The target is flavodoxin from the Terrabacteria group: MNAIIVHSLSKHKRSLTIAKAFEGDVFEIKPAKTPPKWYPFQLLLYGFLTVSNKEVAYQPLDIDFKKYDHIILISPVWAGRVNAFMRTFLKEHVFHDKNVTIIGSCDGGYKHYFESFKGLIDGCNTIVDKQIYVKGVKQ

The starting nanobody, numbered sequentially along its chain, is: QVQLVESGGGLVQAGGSLRLSCAASGFIVSDKAMYWYRQAPGKEREWVAAIFRNDGTTEYADSVKGRFTISRDNAKNTVYLQMNSLKPEDTAVYYCYVVDNLDYWGQGTQVTVSA

Backbone model:
């Protein structure tokens, strides 16, 4: 059974749209603090938190990893890497012996996205797939 | 095993102050992000404050920023919430929260702010 762990703050909800293509239980990483309403400032803030390696508060998720054999991680690419929300989530949730699919959504740059998951997913898991969507189109 | 025990709640008049304590066991508080949440009667539980691991960076909900301060004492393995300039709207059960693979909540401590 699939656990789909998704973060999406974009106005168009691209990561959530990608999540709908998968069967399973969806767990959305939502900010605990209300995001800035002006979208360009929201992008600058979350880009800064990502590049400065800061942790972020997100709303509690009640995930029992024992129920799932496949973990699907879907999030926007910020500054070419894993964003602060997905990064904080993975530092707090250690799962073992799972198949893992990593999916990124971006408008262009994703050069270090998959590499930036190094050390965030325990070595007893298997990365079975890596997918990237550029402007909503799977590559 | 992870355990969180809150204390320091009570009845206070508007404009007053309280300090809540969250005694943690089963993990080291500086190794985890630690959170305060609150739940007013008939409302959903809402985030109040966080203190992050290592550098001790803090974040606050807009409704409490400037009035509340989250801190920790690593020697006592305890997290605090200093609440100043309390308002009746701050009346709630306050919960300490941590993620250590699973979500862990304390039992809560009541804060009542009278007009």
């Amino acid at each position: 059974m699939n656990a789909i762990i998704v973060h999406s703050l974009s106005k168009h909800k691209r990561s959530l749209t990608i999540a709908k293509a998968f069967e399973g239980d969806v767990f959305e990483i939502k900010p605990a603090k209300t995001p800035p309403k002006w979208y360009p400032f929201q992008l600058l803030l979350y880009g800064f938190l990502t590049v400065s390696n800061k942790e972020v508060a997100y709303q509690p998720l009640d995930i029992d990893f024992k129920k799932y054999d496949h973990i699907i991680l879907i999030s926007p690419v910020w500054a070419g890497r894993v964003n602060a929300f997905m990064r904080t989530f993975l530092k707090e949730h250690v799962f073992h012996d799972k198949n893992v699919t990593i999916i990124g959504s971006c408008d262009g740059g994703y050069k270090h996205y998959f590499e930036s998951f190094k050390g965030l997913i325990d070595g007893c898991n298997t990365i079975v797939d890596k997918q990237i969507y550029v402007k909503g189109v799977k590559q | 095993q992870v355990q969180l025990v809150e204390s320091g709640g009570g009845l206070v008049q508007a404009g007053g102050s309280l300090r809540l304590s969250c005694a943690a066991s089963g993990f080291i508080v500086s190794d985890k992000a630690m959170y305060w949440y609150r739940q007013a009667p008939g409302k959903e539980r809402e985030w109040v404050a966080a203190i992050f691991r290592n550098d001790g960076t803090t974040e606050y909900a807009d409704s409490v920023k400037g009035r509340f301060t989250i801190s920790r004492d690593n020697a006592k393995n305890t997290v605090y919430l200093q609440m100043n300039s309390l308002k009746p709207e701050d009346t709630a059960v306050y919960y300490c929260y941590v993620v250590d693979n699973l979500d862990y909540w304390g039992q809560g401590t009541q804060v009542t702010v009278s007009a």

All structures here are computed, and each outcome is inferred from a prediction model's score for the interface, not from measurement.

The first design, D103Q, leaves predicted binding about the same. In CDR3, Asp103 only grazes the target, whereas glutamine rests against target Leu61 and Asp62 and hydrogen-bonds to the Leu61 backbone. Binder Asn101 loses its packing on target Val94, which may offset the gain. The starting nanobody remains the parent sequence.

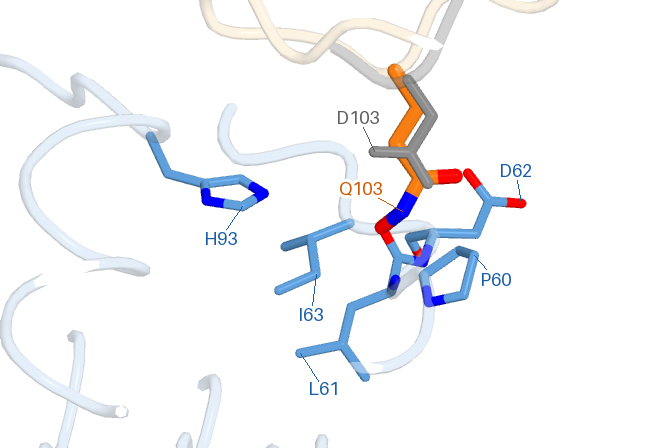
D103Q near target Pro60, Leu61 and Asp62, with the old side chain in gray, the new one in orange and target residues in blue. Each close-up shows one of several predicted models, with close polar atoms joined by dashes; the text goes by what most predictions agree on, which may be fewer bonds.

The CDR2 swap F52K gives a far poorer predicted binder. Phe52 lies against the target loop at Glu55, Val56 and Ala57, and with lysine the model cannot place the nanobody reliably. A flexible, charged chain is probably a poor substitute for the flat ring, even beside a glutamate.

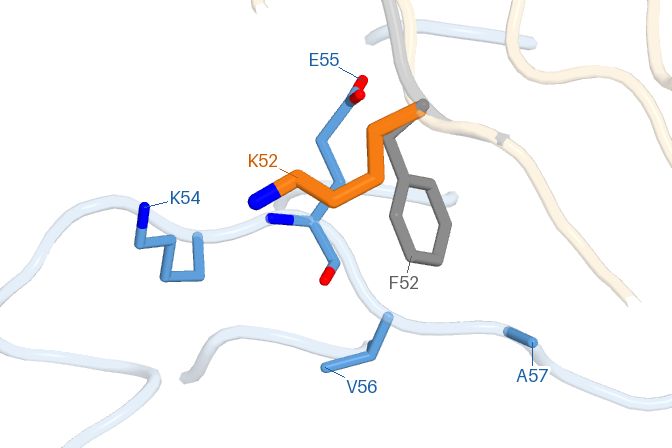
F52K, laid onto the parent's pose, with target Glu55, Val56 and Ala57.

Together, A33G, Y97V and D103E are far inferior by the score, and the binding position becomes uncertain. Binder Ala33 and Asp103 make only glancing contacts, but Tyr97 in CDR3 sits against target Pro60. Losing that ring is a plausible cause, though the swaps cannot be separated.

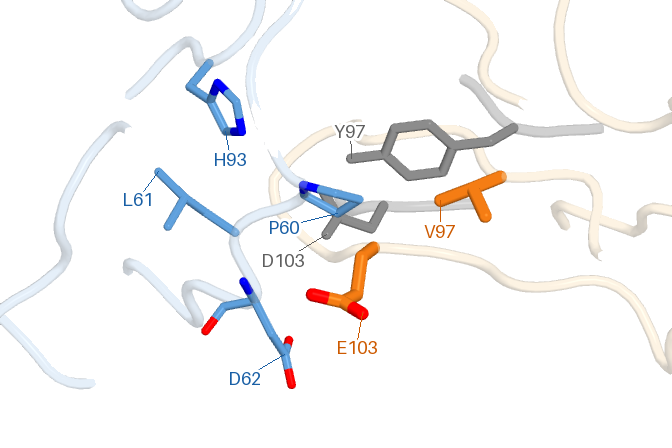
D103E and Y97V with target Pro60, Leu61, Asp62 and His93.

With D100N, predicted binding is essentially unchanged. Asp100 in CDR3 only brushes target Glu92, and asparagine makes no lasting contact, so this charge seems to matter little. The parent sequence stays.

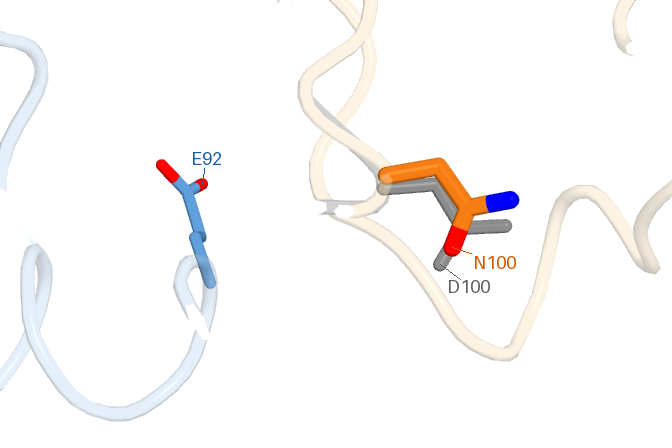
D100N with target Glu92.

A design carrying A33P, F52W and D103R is a much poorer predicted binder, with no dependable placement. Tryptophan may be too bulky where Phe52 meets target Glu55 to Ala57, and proline may distort CDR1. Arginine also reverses the charge at binder position 103, so the cause remains open.

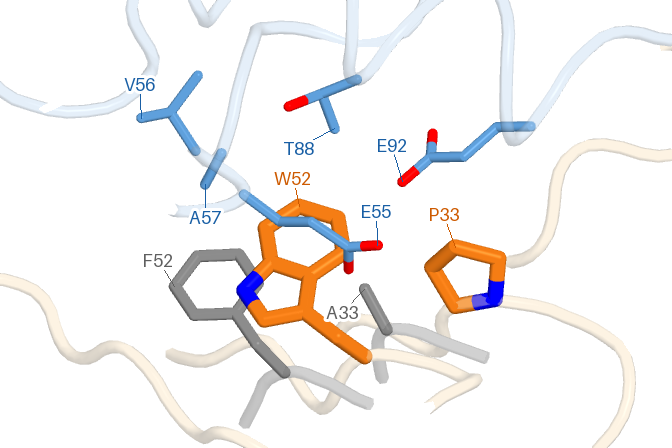
F52W and A33P with target Glu55, Val56, Ala57 and Glu92.

Combining F52Y, L102R and D103Q yields a better predicted binder, which becomes the parent sequence. Tyr52 keeps the ring against target Glu55 and Val56 and adds a hydrogen bond to the Ala57 backbone. In CDR3, Leu102 only skimmed target Ile63, while arginine forms a salt bridge with target Asp62 and lies against Asp64. Gln103 also rests on that Asp62.

Some contacts disappear, including the salt bridge from binder Glu59 to target Lys33. Since D103Q alone made little difference, the tyrosine and arginine are the likelier sources of the gain.

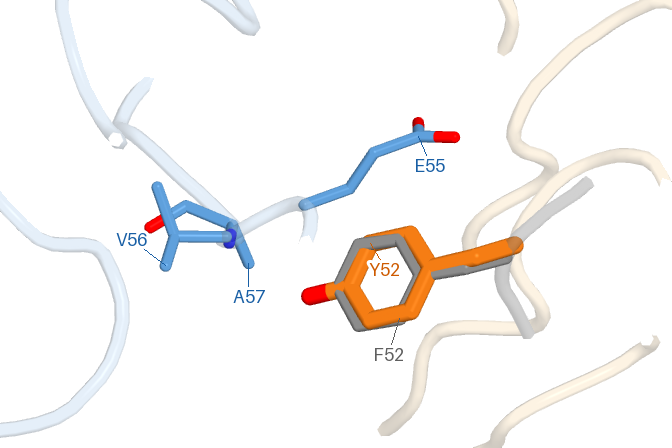
F52Y with target Glu55, Val56 and Ala57.

Next, N54R in CDR2 is inferior by the score. Asn54 has no regular partner, and arginine brings a positive charge close to target Lys91. Neighboring binder Arg53 gains a hydrogen bond to the Lys91 backbone but loses its salt bridge to target Glu92. That loss and the repulsion may explain the decline in this setting.

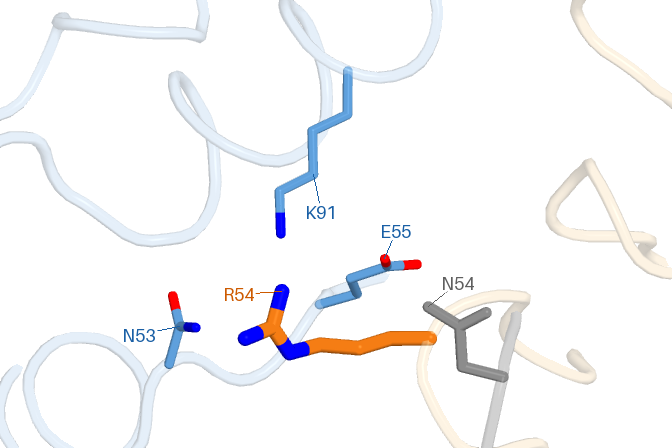
N54R with target Asn53, Glu55 and Lys91.

The swaps R53H, Y97L and D100W make a far poorer predicted binder that the model cannot dock with confidence. They remove Arg53, which pairs with target Glu55 and Glu92, take the ring off target Pro60, and put a bulky group near Glu92. Any of these could contribute.

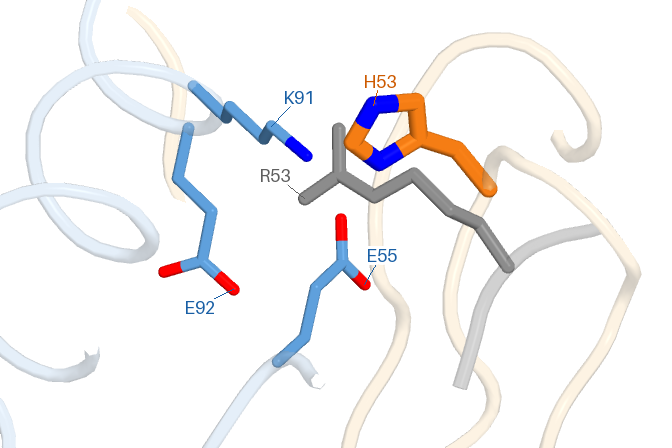
R53H with target Glu55, Lys91 and Glu92.

A design with A33N, N54R and D100V is superior by the score and takes over as the parent sequence. In CDR1, Ala33 hardly reached target Glu55 and Glu92, but asparagine hydrogen-bonds to both, as suits an amide between carboxylates. Binder Tyr35 also gains packing on Glu92. Arg54 has no consistent contact, and Val100 only grazes Glu92.

The gain comes despite the loss of Arg53's salt bridge to Glu92 and of binder Asn101's hydrogen bonds to target Glu92 and Val94. Asn33 is the most likely contributor, although it is not tested alone.

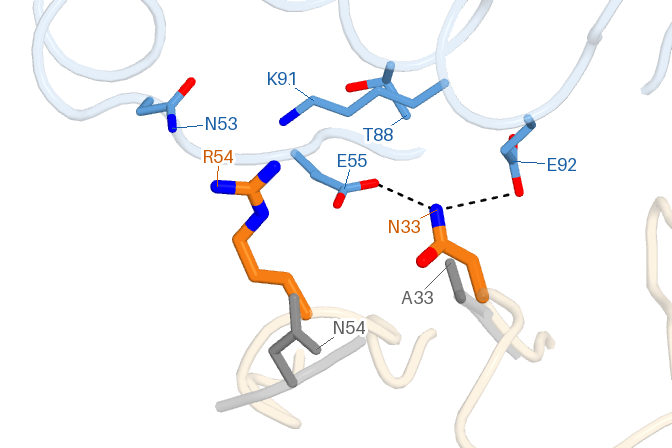
A33N and N54R with target Glu55, Lys91 and Glu92.

Predicted binding is far poorer with T57H, Y97R and V100A. His57 in CDR2 makes only faint new contact with target Lys54 and Glu55, Arg97 still lies on target Pro60, and Ala100 skims Glu92 as valine did. These contacts do not explain so large a drop.

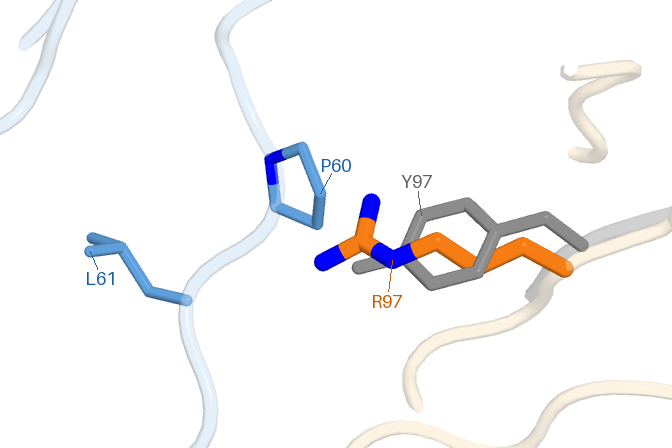
Y97R with target Pro60 and Leu61.

On its own, Y97N is inferior by the score. Asparagine gives up the tyrosine's contact with target Pro60. Binder Gln103 gains contacts with Pro60 and Leu61, but these apparently do not compensate. Aromatic rings stack well on proline, and this single swap supports keeping one here.

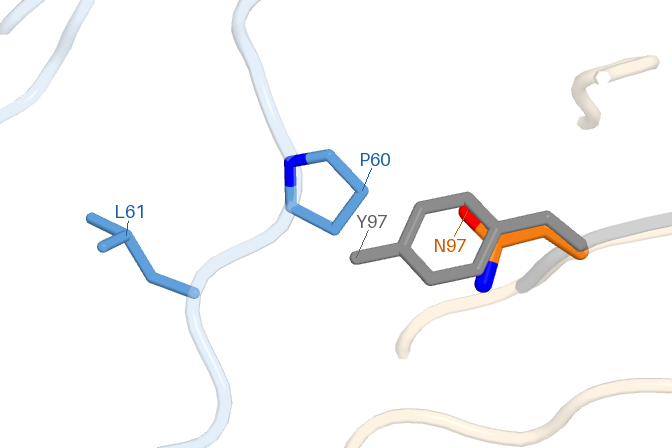
Y97N with target Pro60 and Leu61.

The CDR3 swap N101D is neither better nor poorer as a predicted binder to any clear degree. By now Asn101 only brushes target Ile63, and aspartate finds no stable partner, so little is at stake. The swap is not carried forward.

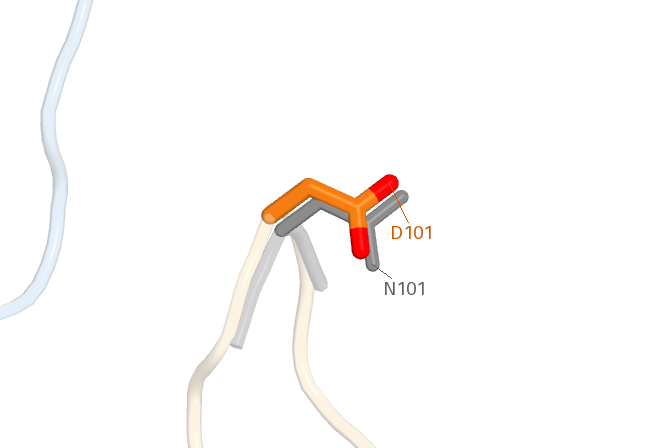
Close-up of N101D, with no target residue near enough to be drawn.

Pairing I28S with R53Y produces a better predicted binder and a new parent sequence. Position 28 in CDR1 has no persistent target contact before or after. Arg53 has by now only slight contact with target Glu55 and Lys91, and tyrosine holds none steadily. The contacts leave the gain unexplained, though removing a positive charge near Lys91 and binder Arg54 might help.

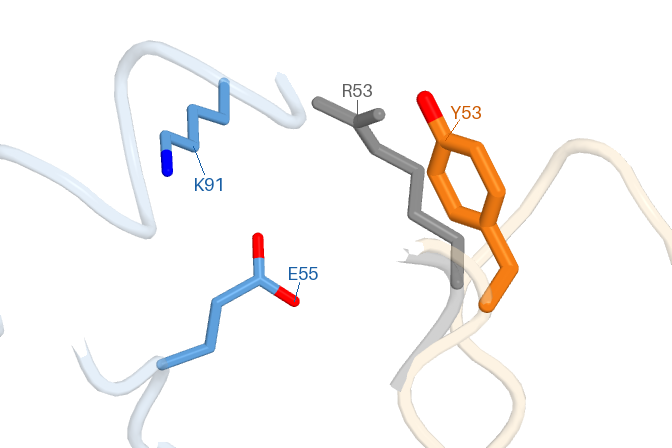
R53Y with target Glu55 and Lys91.

The design with Q103I is superior by the score and becomes the parent sequence. Glutamine was resting on target Asp62, while isoleucine covers Leu61 as well. A branched, nonpolar side chain appears to fit this stretch of loop, and here the credit belongs to a single swap.

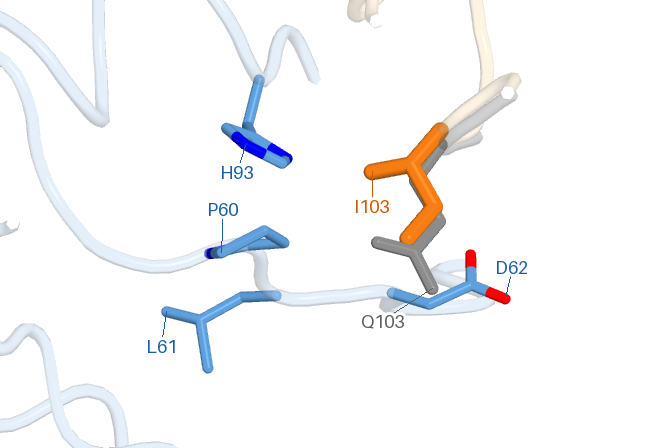
Q103I with target Pro60, Leu61, Asp62 and His93.

With Y35E, R54K and R102K, the design is a far poorer predicted binder and has no reliable docking position. Tyr35 in CDR1 packs against target Ala57 and Glu92 and hydrogen-bonds to the latter, so glutamate would put like charges together. In the parent sequence, Arg54 now forms a salt bridge with target Glu55, and Arg102 with target Asp62 and Asp64. Lysine keeps the charge but may not reproduce that geometry.

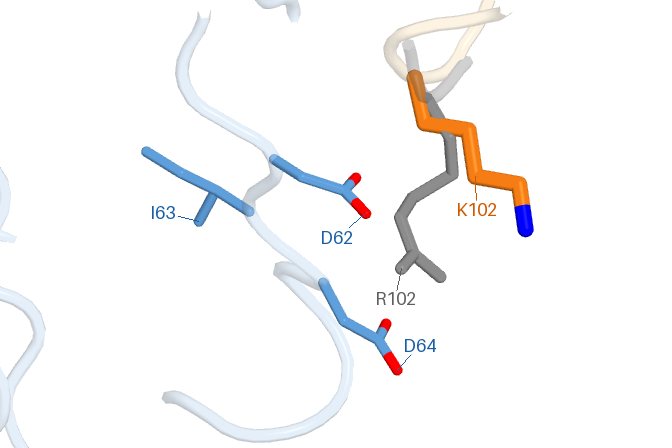
R102K, laid onto the parent's pose, with target Asp62, Ile63 and Asp64.

The combination D55E, V99Q and I103V is inferior by the score. At binder position 55 in CDR2, both acids make only light contact around target Lys54. In CDR3, Gln99 keeps the valine's packing on target Glu92 and His93 and adds a hydrogen bond to His93. Val103 gains a backbone hydrogen bond with target Asp62 but loses the packing on Leu61. The added bonds may not repay the lost nonpolar contact.

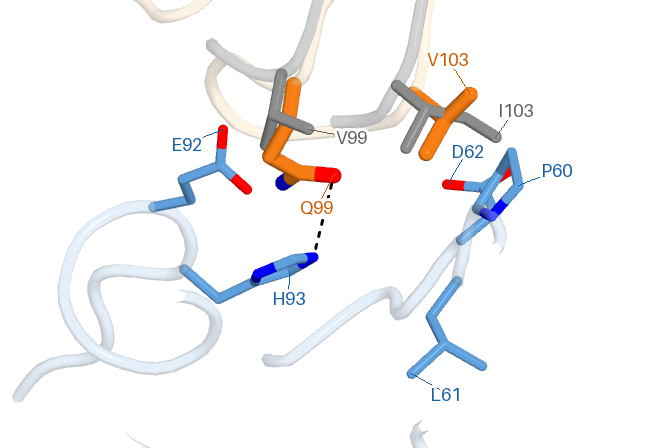
V99Q and I103V with target Leu61, Asp62, Glu92 and His93.

Alone, R54I gives a much poorer predicted binder, which the model cannot position confidently. Arg54 packs against target Lys91 despite their like charges, and isoleucine cannot replace its salt bridge with target Glu55. Arginine was unfavorable when first introduced, so its value seems to depend on the surrounding swaps.

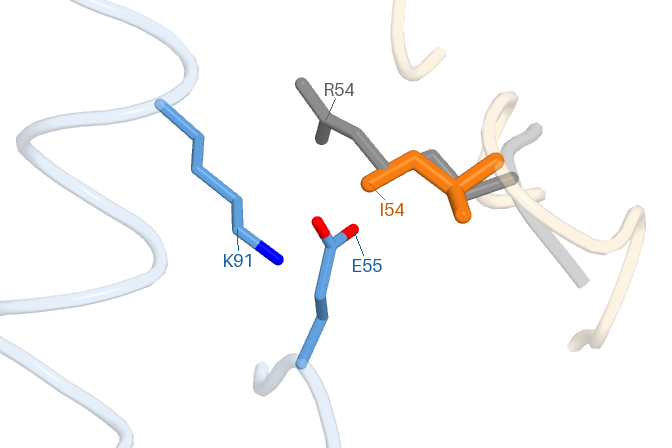
R54I with target Glu55 and Lys91.

A design bearing Y35H, Y52I and R102Y is far inferior by the score, with an uncertain binding position. It shortens the ring that reaches target Glu92, removes the tyrosine that bonds to the Ala57 backbone, and takes away the charge that pairs with target Asp62 and Asp64. The share of each swap is unknown.

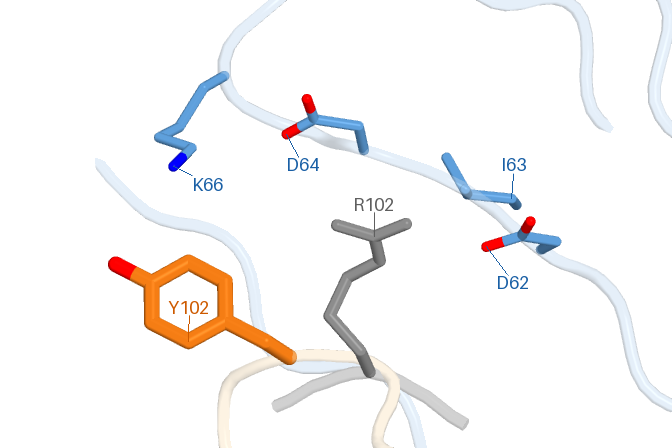
R102Y with target Asp62, Ile63, Asp64 and Lys66.

The best design overall carries I28S, A33N, F52Y, R53Y, N54R, D100V, L102R and D103I. It is a far better predicted binder than the starting nanobody, and its interface is modelled with confidence.

Its sequence is: QVQLVESGGGLVQAGGSLRLSCAASGFSVSDKNMYWYRQAPGKEREWVAAIYYRDGTTEYADSVKGRFTISRDNAKNTVYLQMNSLKPEDTAVYYCYVVVNRIYWGQGTQVTVSA

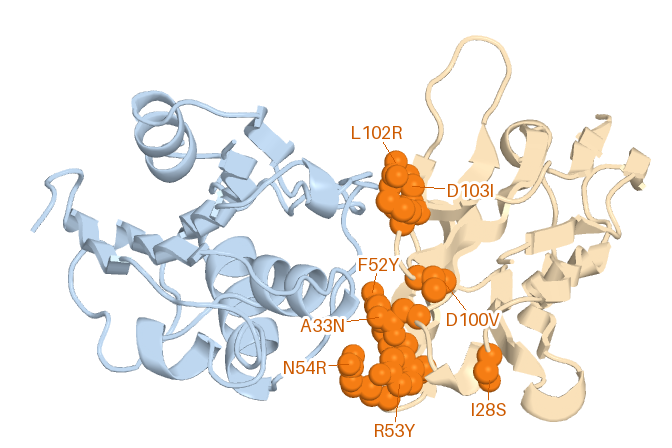
The final complex, with the target in pale blue, the binder in pale orange and side chains that differ from the start as orange spheres.

Against this target, the predictions favor aromatic rings along the loop from Glu55 to Pro60. Binder Tyr52 packs on that loop and bonds to its backbone, while Tyr97 and the framework residues Tyr37 and Trp105 surround Pro60. Framework Trp47 covers target Ala32, Lys33 and Ala57. Branched nonpolar side chains suit binder position 103, against target Leu61 and Asp62, and position 99, against target Glu92 and His93.

The target's acids are best met in these models by hydrogen-bond donors and arginines. Binder Asn33 reaches Glu55 and Glu92, Tyr35 bonds to Glu92, Arg102 pairs with Asp62 and Asp64, and Arg54 pairs with Glu55 once its surroundings allow.

The predictions disfavor lysine in place of the ring at binder position 52, asparagine in place of the ring at 97, and isoleucine in place of an established Arg54. Replacing Tyr35 or Arg102 also looks risky, although that evidence comes only from combined swaps.